# Nanobody designs against PurQ

The target is phosphoribosylformylglycinamidine synthase subunit PurQ.

Target sequence: MTARIGVVTFPGTLDDVDAARAARQVGAEVVSLWHADADLKGVDAVVVPGGFSYGDYLRAGAIARFAPVMDEVVAAADRGMPVLGICNGFQVLCEAGLLPGALTRNVGLHFICRDVWLRVASTSTAWTSRFEPDADLLVPLKSGEGRYVAPEKVLDELEGEGRVVFRYHDNVNGSLRDIAGICSANGRVVGLMPHPEHAIEALTGPSDDGLGLFYSALDAVLTG

Starting nanobody, numbered sequentially along the chain: DVQLVESGGGLVHPGGSLRLSCAASGRTTLIRAMGWFRQAPGKDREFVAAISWVSGKTYYADSVQGRFTISRDNDKNSVYLQMNSLKPEDTAVYYCAAQTSVLKVSDEEEYKYWGRGTQVTVSS

Predicted starting complex, target first:
């Protein structure tokens, strides 16, 4: 059985190409989902990549939320379809209400572009089931507005429900509780700030540690 | 790209102890975990223990929990298996293996690099 992974495409981004490459590398069929089309084309899972060029980073997420494809993504997520939001895509998922909290300017107000170590804090999600618990991933972080924030009550809820999925080893952007990524209550929607789609080949990137998210999605499709 | 050399096997009486060593060389920055597997005559190869290269978190098969201890020396790119309270059923060829992925450490198919193995015999 060949899983069909939809990759949302926004104007002016190349990260959709990288997400597609990652999905193909683990054996999935990739379907391009143009942002202006309200059609998921029968895919089994969706990746919302980052790196789109709607202007400033915060505004990009708000604009992308209203793209016609995103109404279908929200509806599919509500039905249990696995959804992954990377970087700007994480912000879009927060703006759409699929994930709590928000992303804001880094502490220190600088753009960060470096490889970071993450720890897998939960393997109970559609996008992390293949990882060894507490696995350590080396993936790129490329953002000026990657600081995860939420009210303390929401943070306590995330902790208590096991919905913190990734944490930074060394918290370079000031994200509350070292949170690099979180999941929805049912564990099928995951958002993270670092770029697993840029960590798929050790010769051309920092590692291939990012492949585990895409392998996990294949398994989630089978259990549906 | 990664080469693994085991040592420290041998013959030991039941209840005895033995320490296995495995030295890694080559592109050791690719390593995410180091593990030990064993194969007794006529049986499939089975997981024994693993250690995360980054965090040092340890993992053990139920059959060795509490008797075996895996450890690592970062400066020497080496992993060790201290085997205490040895039983005749621990007799096997022990293989060192390196995992370059961050996937399940107990699954032998997730290990890309393997040593040649070292014999451990527990006998009266």
């Amino acid at each position: 059985m060949t899983a069909r992974i939809g990759v949302v495409t926004f104007p002016g981004t190349l990260d959709d190409v990288d997400a597609a490459r990652a999905a193909r590398q683990v054996g999935a069929e990739v379907v391009s989902l143009w942002h202006a089309d309200a059609d998921l084309k029968g895919v089994d899972a969706v990746v919302v990549p980052g790196g789109f060029s709607y202007g400033d980073y915060l505004r990009a997420g708000a604009i992308a939320r209203f793209a016609p494809v995103m109404d279908e993504v929200v509806a599919a997520a509500d039905r249990g379809m696995p959804v992954l939001g990377i970087c700007n895509g994480f912000q879009v998922l927060c703006e759409a209400g699929l994930l709590p909290g928000a992303l804001t300017r880094n502490v220190g107000l600088h753009f960060i572009c470096r490889d970071v170590w993450l720890r897998v804090a939960s393997t109970s999600t559609a996008w992390t089931s293949r990882f060894e618990p507490d696995a350590d991933l080396l993936v790129p972080l490329k953002s000026g507005e990657g600081r995860y924030v939420a009210p303390e009550k929401v943070l306590d809820e995330l902790e208590g429900e096991g919905r913190v999925v990734f944490r930074y080893h060394d918290n370079v952007n000031g994200s509350l509780r070292d949170i690099a990524g979180i999941c929805s209550a049912n564990g099928r929607v995951v958002g993270l700030m670092p770029h697993p789609e840029h960590a798929i080949e050790a010769l051309t990137g920092p590692s291939d540690d990012g492949l585990g998210l895409f392998y996990s999605a294949l398994d989630a499709v089978l259990t549906g | 790209d990664v080469q693994l050399v085991e040592s420290g096997g041998g013959l030991v009486h039941p209840g005895g102890s033995l320490r296995l060593s495995c030295a890694a060389s080559g592109r050791t920055t690719l390593i995410r975990a180091m593990g030990w597997f064993r194969q007794a005559p006529g049986k499939d190869r089975e997981f024994v223990a693993a250690i995360s290269w980054v965090s040092g978190k340890t993992y053990y098969a139920d059959s060795v929990q509490g008797r075996f201890t895996i450890s690592r020396d970062n400066d020497k790119n080496s992993v060790y298996l201290q085997m205490n309270s040895l039983k005749p059923e621990d007799t096997a060829v022990y293989y060192c293996a390196a995992q370059t992925s961050v996937l399940k450490v107990s699954d032998e198919e997730e290990y890309k690099y393997w040593g040649r193995g070292t014999q451990v015999t527990v006998s009266s």

All structures and binding effects here are model predictions, and experiments might show otherwise.

## The surface around target W117 and E132

Design 1 swaps the binder's R to M at position 32, S to F at 52 and K to N at 104. The combination is predicted to be strongly deleterious. In the starting nanobody, R32 lies against target W117 and forms a salt bridge with target D209, S52 grazes target D136, and K104 rests on target F131 and E132. The variant cannot be placed reliably, so the missing charge at 32 is only one possible cause.

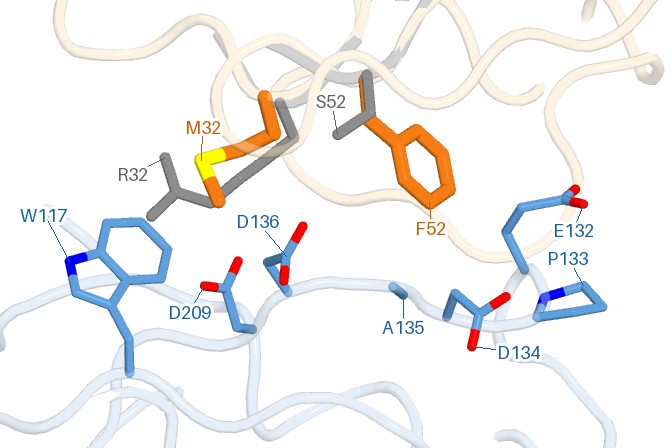
R to M at 32 and S to F at 52, overlaid on the earlier pose near target W117, D136 and D209, with old side chains gray, new ones orange and target residues blue. These views use one predicted model apiece and draw its polar contacts as dashes; the text follows the consensus of the predictions, so the two can differ.

Design 2 changes R to F at position 27, S to L at 55 and Y to A at 59. It is predicted to be neutral, and the start remains the incumbent. Binder L55 settles against target D136, but A59 hardly reaches target E132 and F27 loses a faint contact with target L203. Binder V54 also leaves target W117 and D136, and binder K57 loses its salt bridge to target D134. Gains and losses may offset each other.

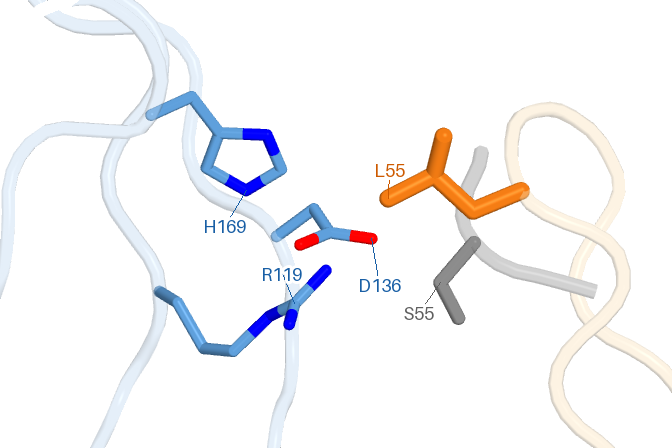
S to L at 55, beside target R119, D136 and H169.

Design 3 swaps S to R at position 52, Q to R at 99 and K to N at 104. The modelled interface improves, making this the incumbent. Both new arginines form salt bridges with target E132 from positions that had little or no contact. R52 also hydrogen-bonds to the backbone of target P133, and N104 makes a backbone-to-backbone bond with target R130. Pairing the acidic E132 with positive charges plausibly outweighs losses such as its bond to the backbone of binder V105, though no swap is isolated.

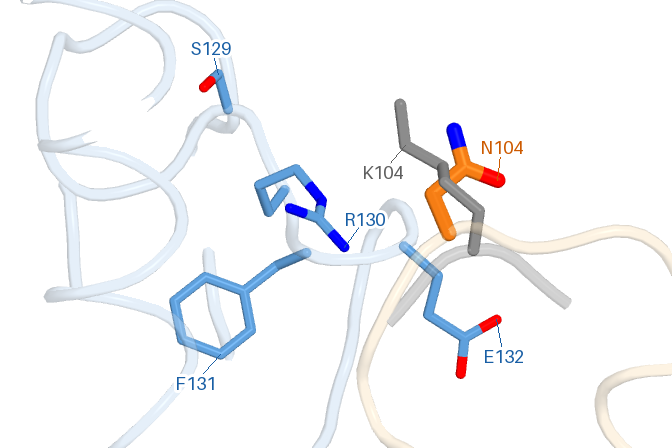
K to N at 104, alongside target R130, F131 and E132.

## Target D209 and the CDR3 contact patch

Design 4 brings R to Y at position 32, R to F at 52 and L to P at 103. It is far inferior to the incumbent by the score. No dependable pose emerges, but neutral aromatics cannot keep the arginines' salt bridges to target D209 and E132. Proline may also distort CDR3 where leucine lay against target R130 and Y215.

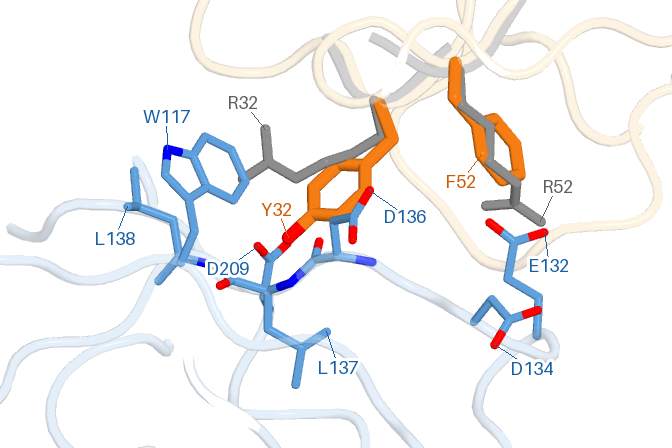
R to Y at 32 and R to F at 52, overlaid on the earlier pose near target W117, E132 and D209.

Design 5 swaps L to F at position 30, R to Y at 32 and V to I at 102. The modelled interface deteriorates sharply, leaving the placement uncertain. In the incumbent, L30 only brushes target A202, whereas V102 fits against target F131, L137 and D209 and bonds to the E132 backbone. Isoleucine might crowd that spot, but losing R32 could be enough to explain the result.

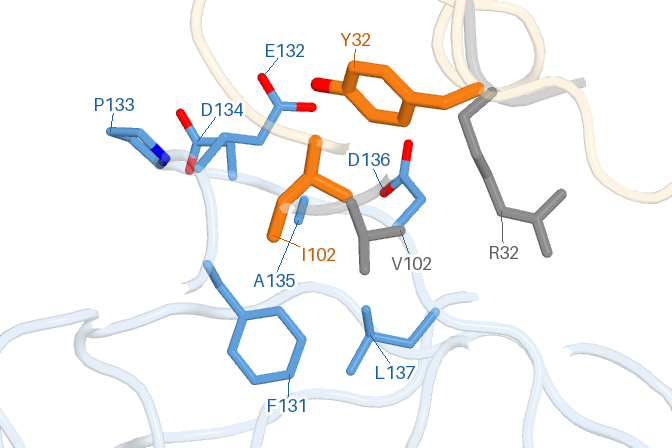
V to I at 102 and R to Y at 32, overlaid on the earlier pose near target F131, E132 and L137.

In design 6, the swaps are R to K at position 99, L to E at 103 and N to F at 104. Together they are predicted to be highly deleterious, with no trustworthy pose. Lysine keeps the charge that pairs with target E132 but alters reach and hydrogen bonding. Glutamate puts a charge where leucine met target Y215, and phenylalanine adds bulk beside the backbone bond to target R130. Any of these could contribute.

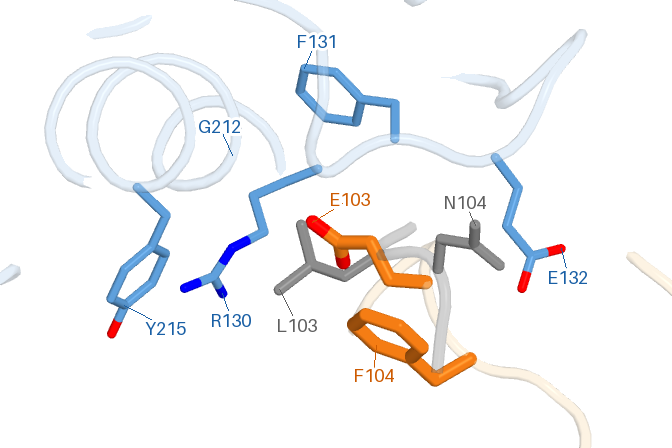
L to E at 103 and N to F at 104, with target R130, F131 and Y215.

Design 7 pairs R to N at position 32 with S to K at 55. By the score it is much inferior, and its binding geometry is unresolved. Binder S55 only skims target D136, so the likelier cause is the short, neutral asparagine, which is poorly suited to span target W117, the D136 backbone and D209 as arginine does.

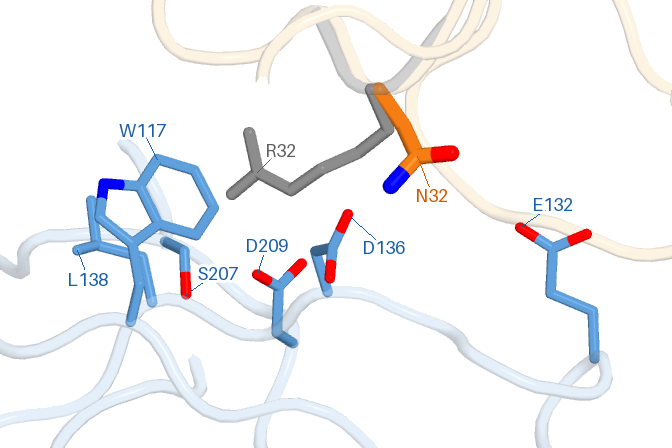
R to N at 32, overlaid on the earlier pose near target W117, D136 and D209.

## The rim and its neighbours

Design 8 swaps T to S at position 29 and S to T at 101. The pair is predicted to be beneficial and is carried forward. Binder position 29 has no lasting target contact before or after, and 101 stays at the fringe of target E132. The contacts do not explain the gain.

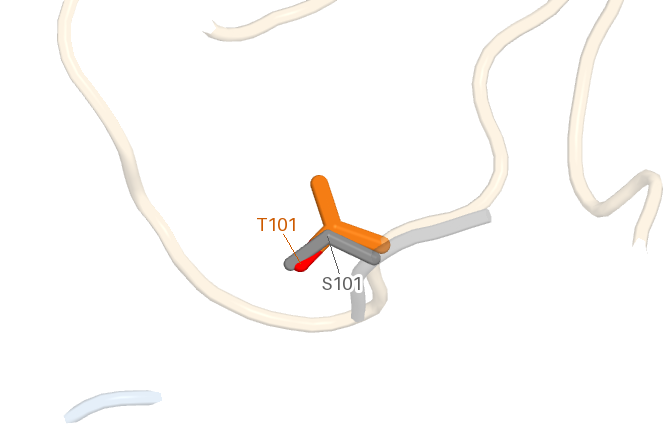
S to T at 101, with no target residue near enough to draw.

Design 9 changes A to S at position 33, Y to Q at 59 and K to A at 112. Superior by the score, it becomes the incumbent. None of these residues, old or new, consistently touches the target. Binder L103 regains contact with target F131, which suggests an indirect effect on how CDR3 sits.

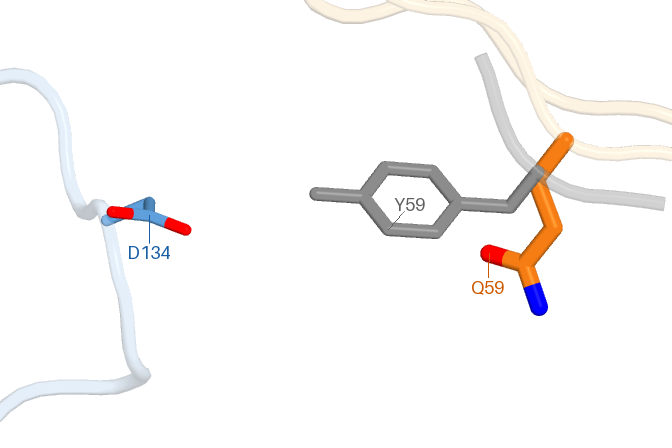
Y to Q at 59, near target D134.

Design 10 combines R to H at position 32 with T to L at 101. The modelled interface deteriorates greatly. H32 still lies on target W117 and bonds to the D136 backbone, but the salt bridge to target D209 becomes a hydrogen bond. L101 loses threonine's slight contact with target E132, and binder R52 no longer rests on target D134. A full positive charge at 32 may matter, although the swap at 101 could share the blame.

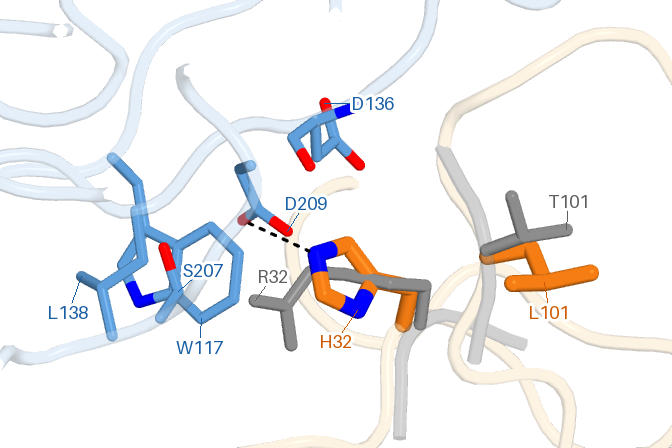
R to H at 32 and T to L at 101, with target W117, D136 and D209.

## The target stretch from R130 to L137

Design 11 swaps K to E at position 57 and L to K at 103. It is predicted to be deleterious. E57 gains a salt bridge to target R119, but K103 only grazes target R130, F131 and Y215, where leucine sat closely. Binder R52 trades target E132 and P133 for D136 and comes near the like charge of target R119. The new salt bridges apparently fail to repay these disruptions.

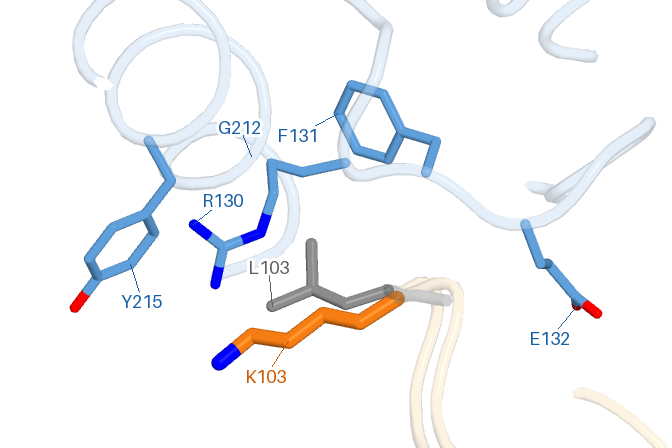
L to K at 103, among target R130, F131 and Y215.

Design 12 has R to E at position 52, T to S at 101 and N to Q at 104. It is inferior by the score. Q104 keeps the backbone bond to target R130 and adds contacts with target F131 and E132, while S101 makes no persistent contact. E52 gives up the salt bridge to target E132 and the bonds to the P133 and D134 backbones, and sits near the acidic target D136. That charge mismatch probably outweighs the added contacts.

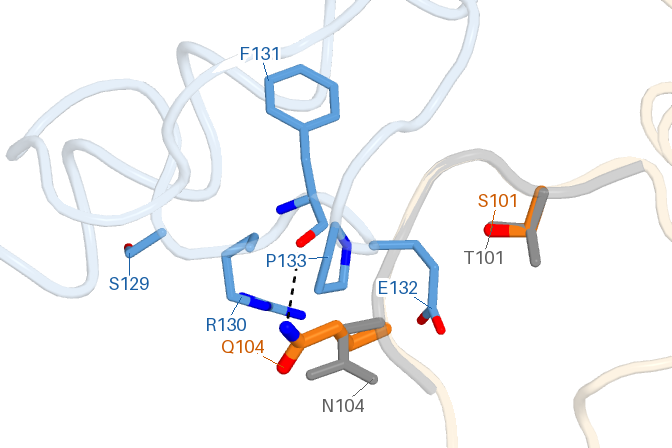
N to Q at 104 and T to S at 101, beside target R130, F131 and E132.

With R to Y at position 32, R to E at 52 and V to Y at 54, design 13 is predicted to be severely deleterious. The model finds no convincing placement. Both arginines' positive charges are removed, and a large ring replaces the valine that fitted against target W117, D136 and H169. These effects cannot be separated.

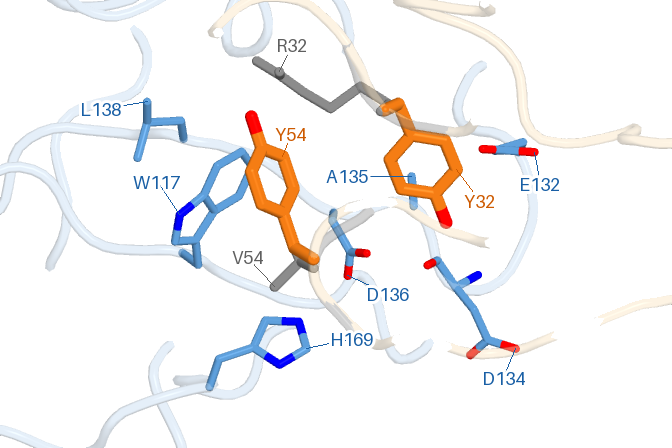
V to Y at 54 and R to Y at 32, overlaid on the earlier pose near target W117, D136 and H169.

Design 14 swaps R to F at position 27, R to N at 99 and V to I at 102. The modelled interface deteriorates steeply, and the pose is uncertain. The incumbent's R27 leans on target L203, and its R99 makes a salt bridge with target E132 that asparagine cannot. Isoleucine at 102 again accompanies a large drop, now with R32 intact, which fits a tight space by target F131 and L137 without proving it.

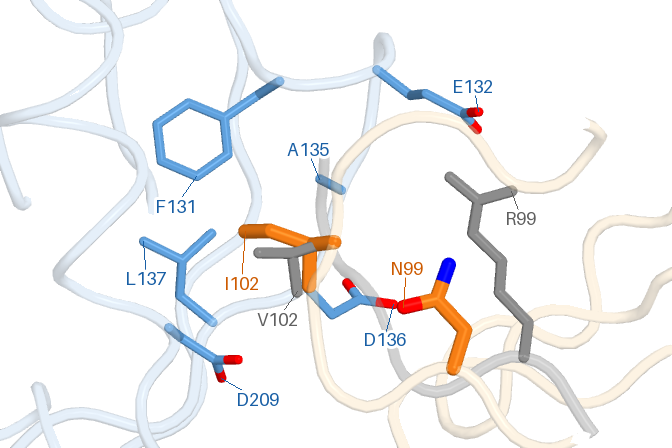
V to I at 102 and R to N at 99, near target F131, E132 and L137.

Design 15 changes R to E at position 32, S to N at 55 and L to V at 103. It is far inferior by the score and cannot be positioned reliably. In the incumbent's pose, E32 would be expected to repel target D209, and the shorter V103 might cover less of target F131 and Y215. Binder S55 has only glancing contacts to lose.

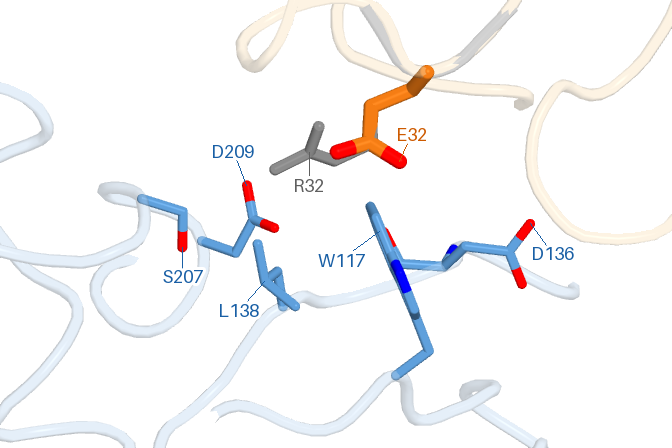
R to E at 32, overlaid on the earlier pose near target W117, D136 and D209.

Design 16 swaps R to S at position 52, R to L at 99 and N to K at 104. The set is predicted to be strongly deleterious, with no settled pose. It returns 52 and 104 to their starting residues and removes both arginines that pair with target E132, plausibly leaving that acid poorly compensated.

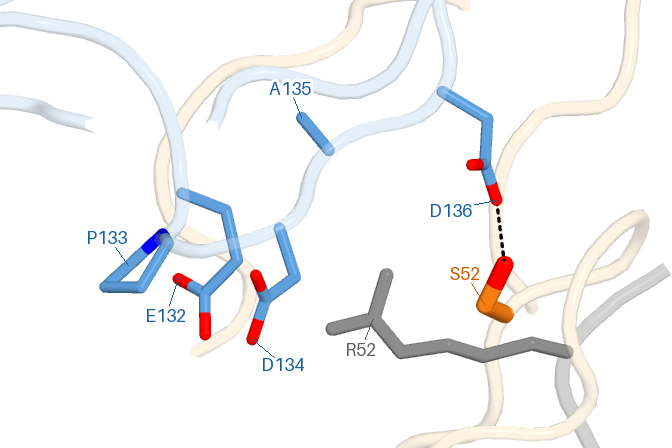
R to S at 52, beside target E132, P133 and D134.

## The whole interface

Design 9 is the best overall, far superior to the start by the score and with a confidently predicted interface. It carries the swaps from designs 3, 8 and 9.

Final sequence: DVQLVESGGGLVHPGGSLRLSCAASGRTSLIRSMGWFRQAPGKDREFVAAIRWVSGKTQYADSVQGRFTISRDNDKNSVYLQMNSLKPEDTAVYYCAARTTVLNVSDEEEYAYWGRGTQVTVSS

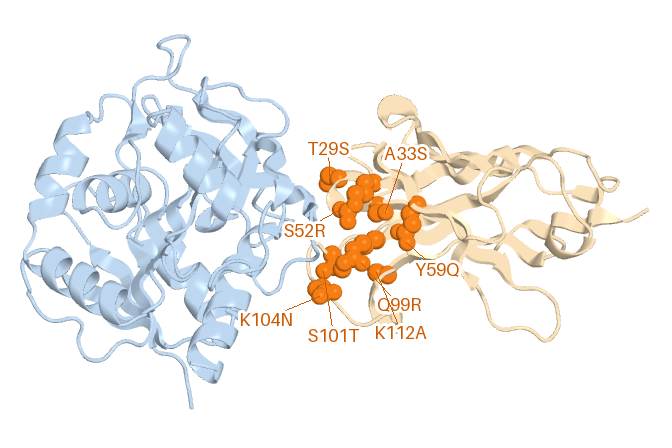
The final complex, with the target pale blue, the binder pale orange and side chains that differ from the start as orange spheres.

The predictions favor arginines facing this target's acidic residues. Binder R32 joins target W117, D136 and D209, and every design replacing it fares far worse, though always with other swaps present. Binder R52 and R99 converge on target E132, with R52 also bonding to the adjacent target backbone.

Around these charges, the models favor modest hydrophobic side chains: V54 against target W117 and H169, V102 against target F131 and L137, and L103 against target R130, F131 and Y215. Backbone bonds from binder V102 and N104 hold CDR3 along target E132 and R130, while binder R27 adds contact with target L203.

The predictions argue against neutral or acidic replacements for the arginines at 32, 52 and 99, charge or proline at 103, and extra bulk at 54 or 102. Because the swaps come in groups, each of these preferences remains an inference.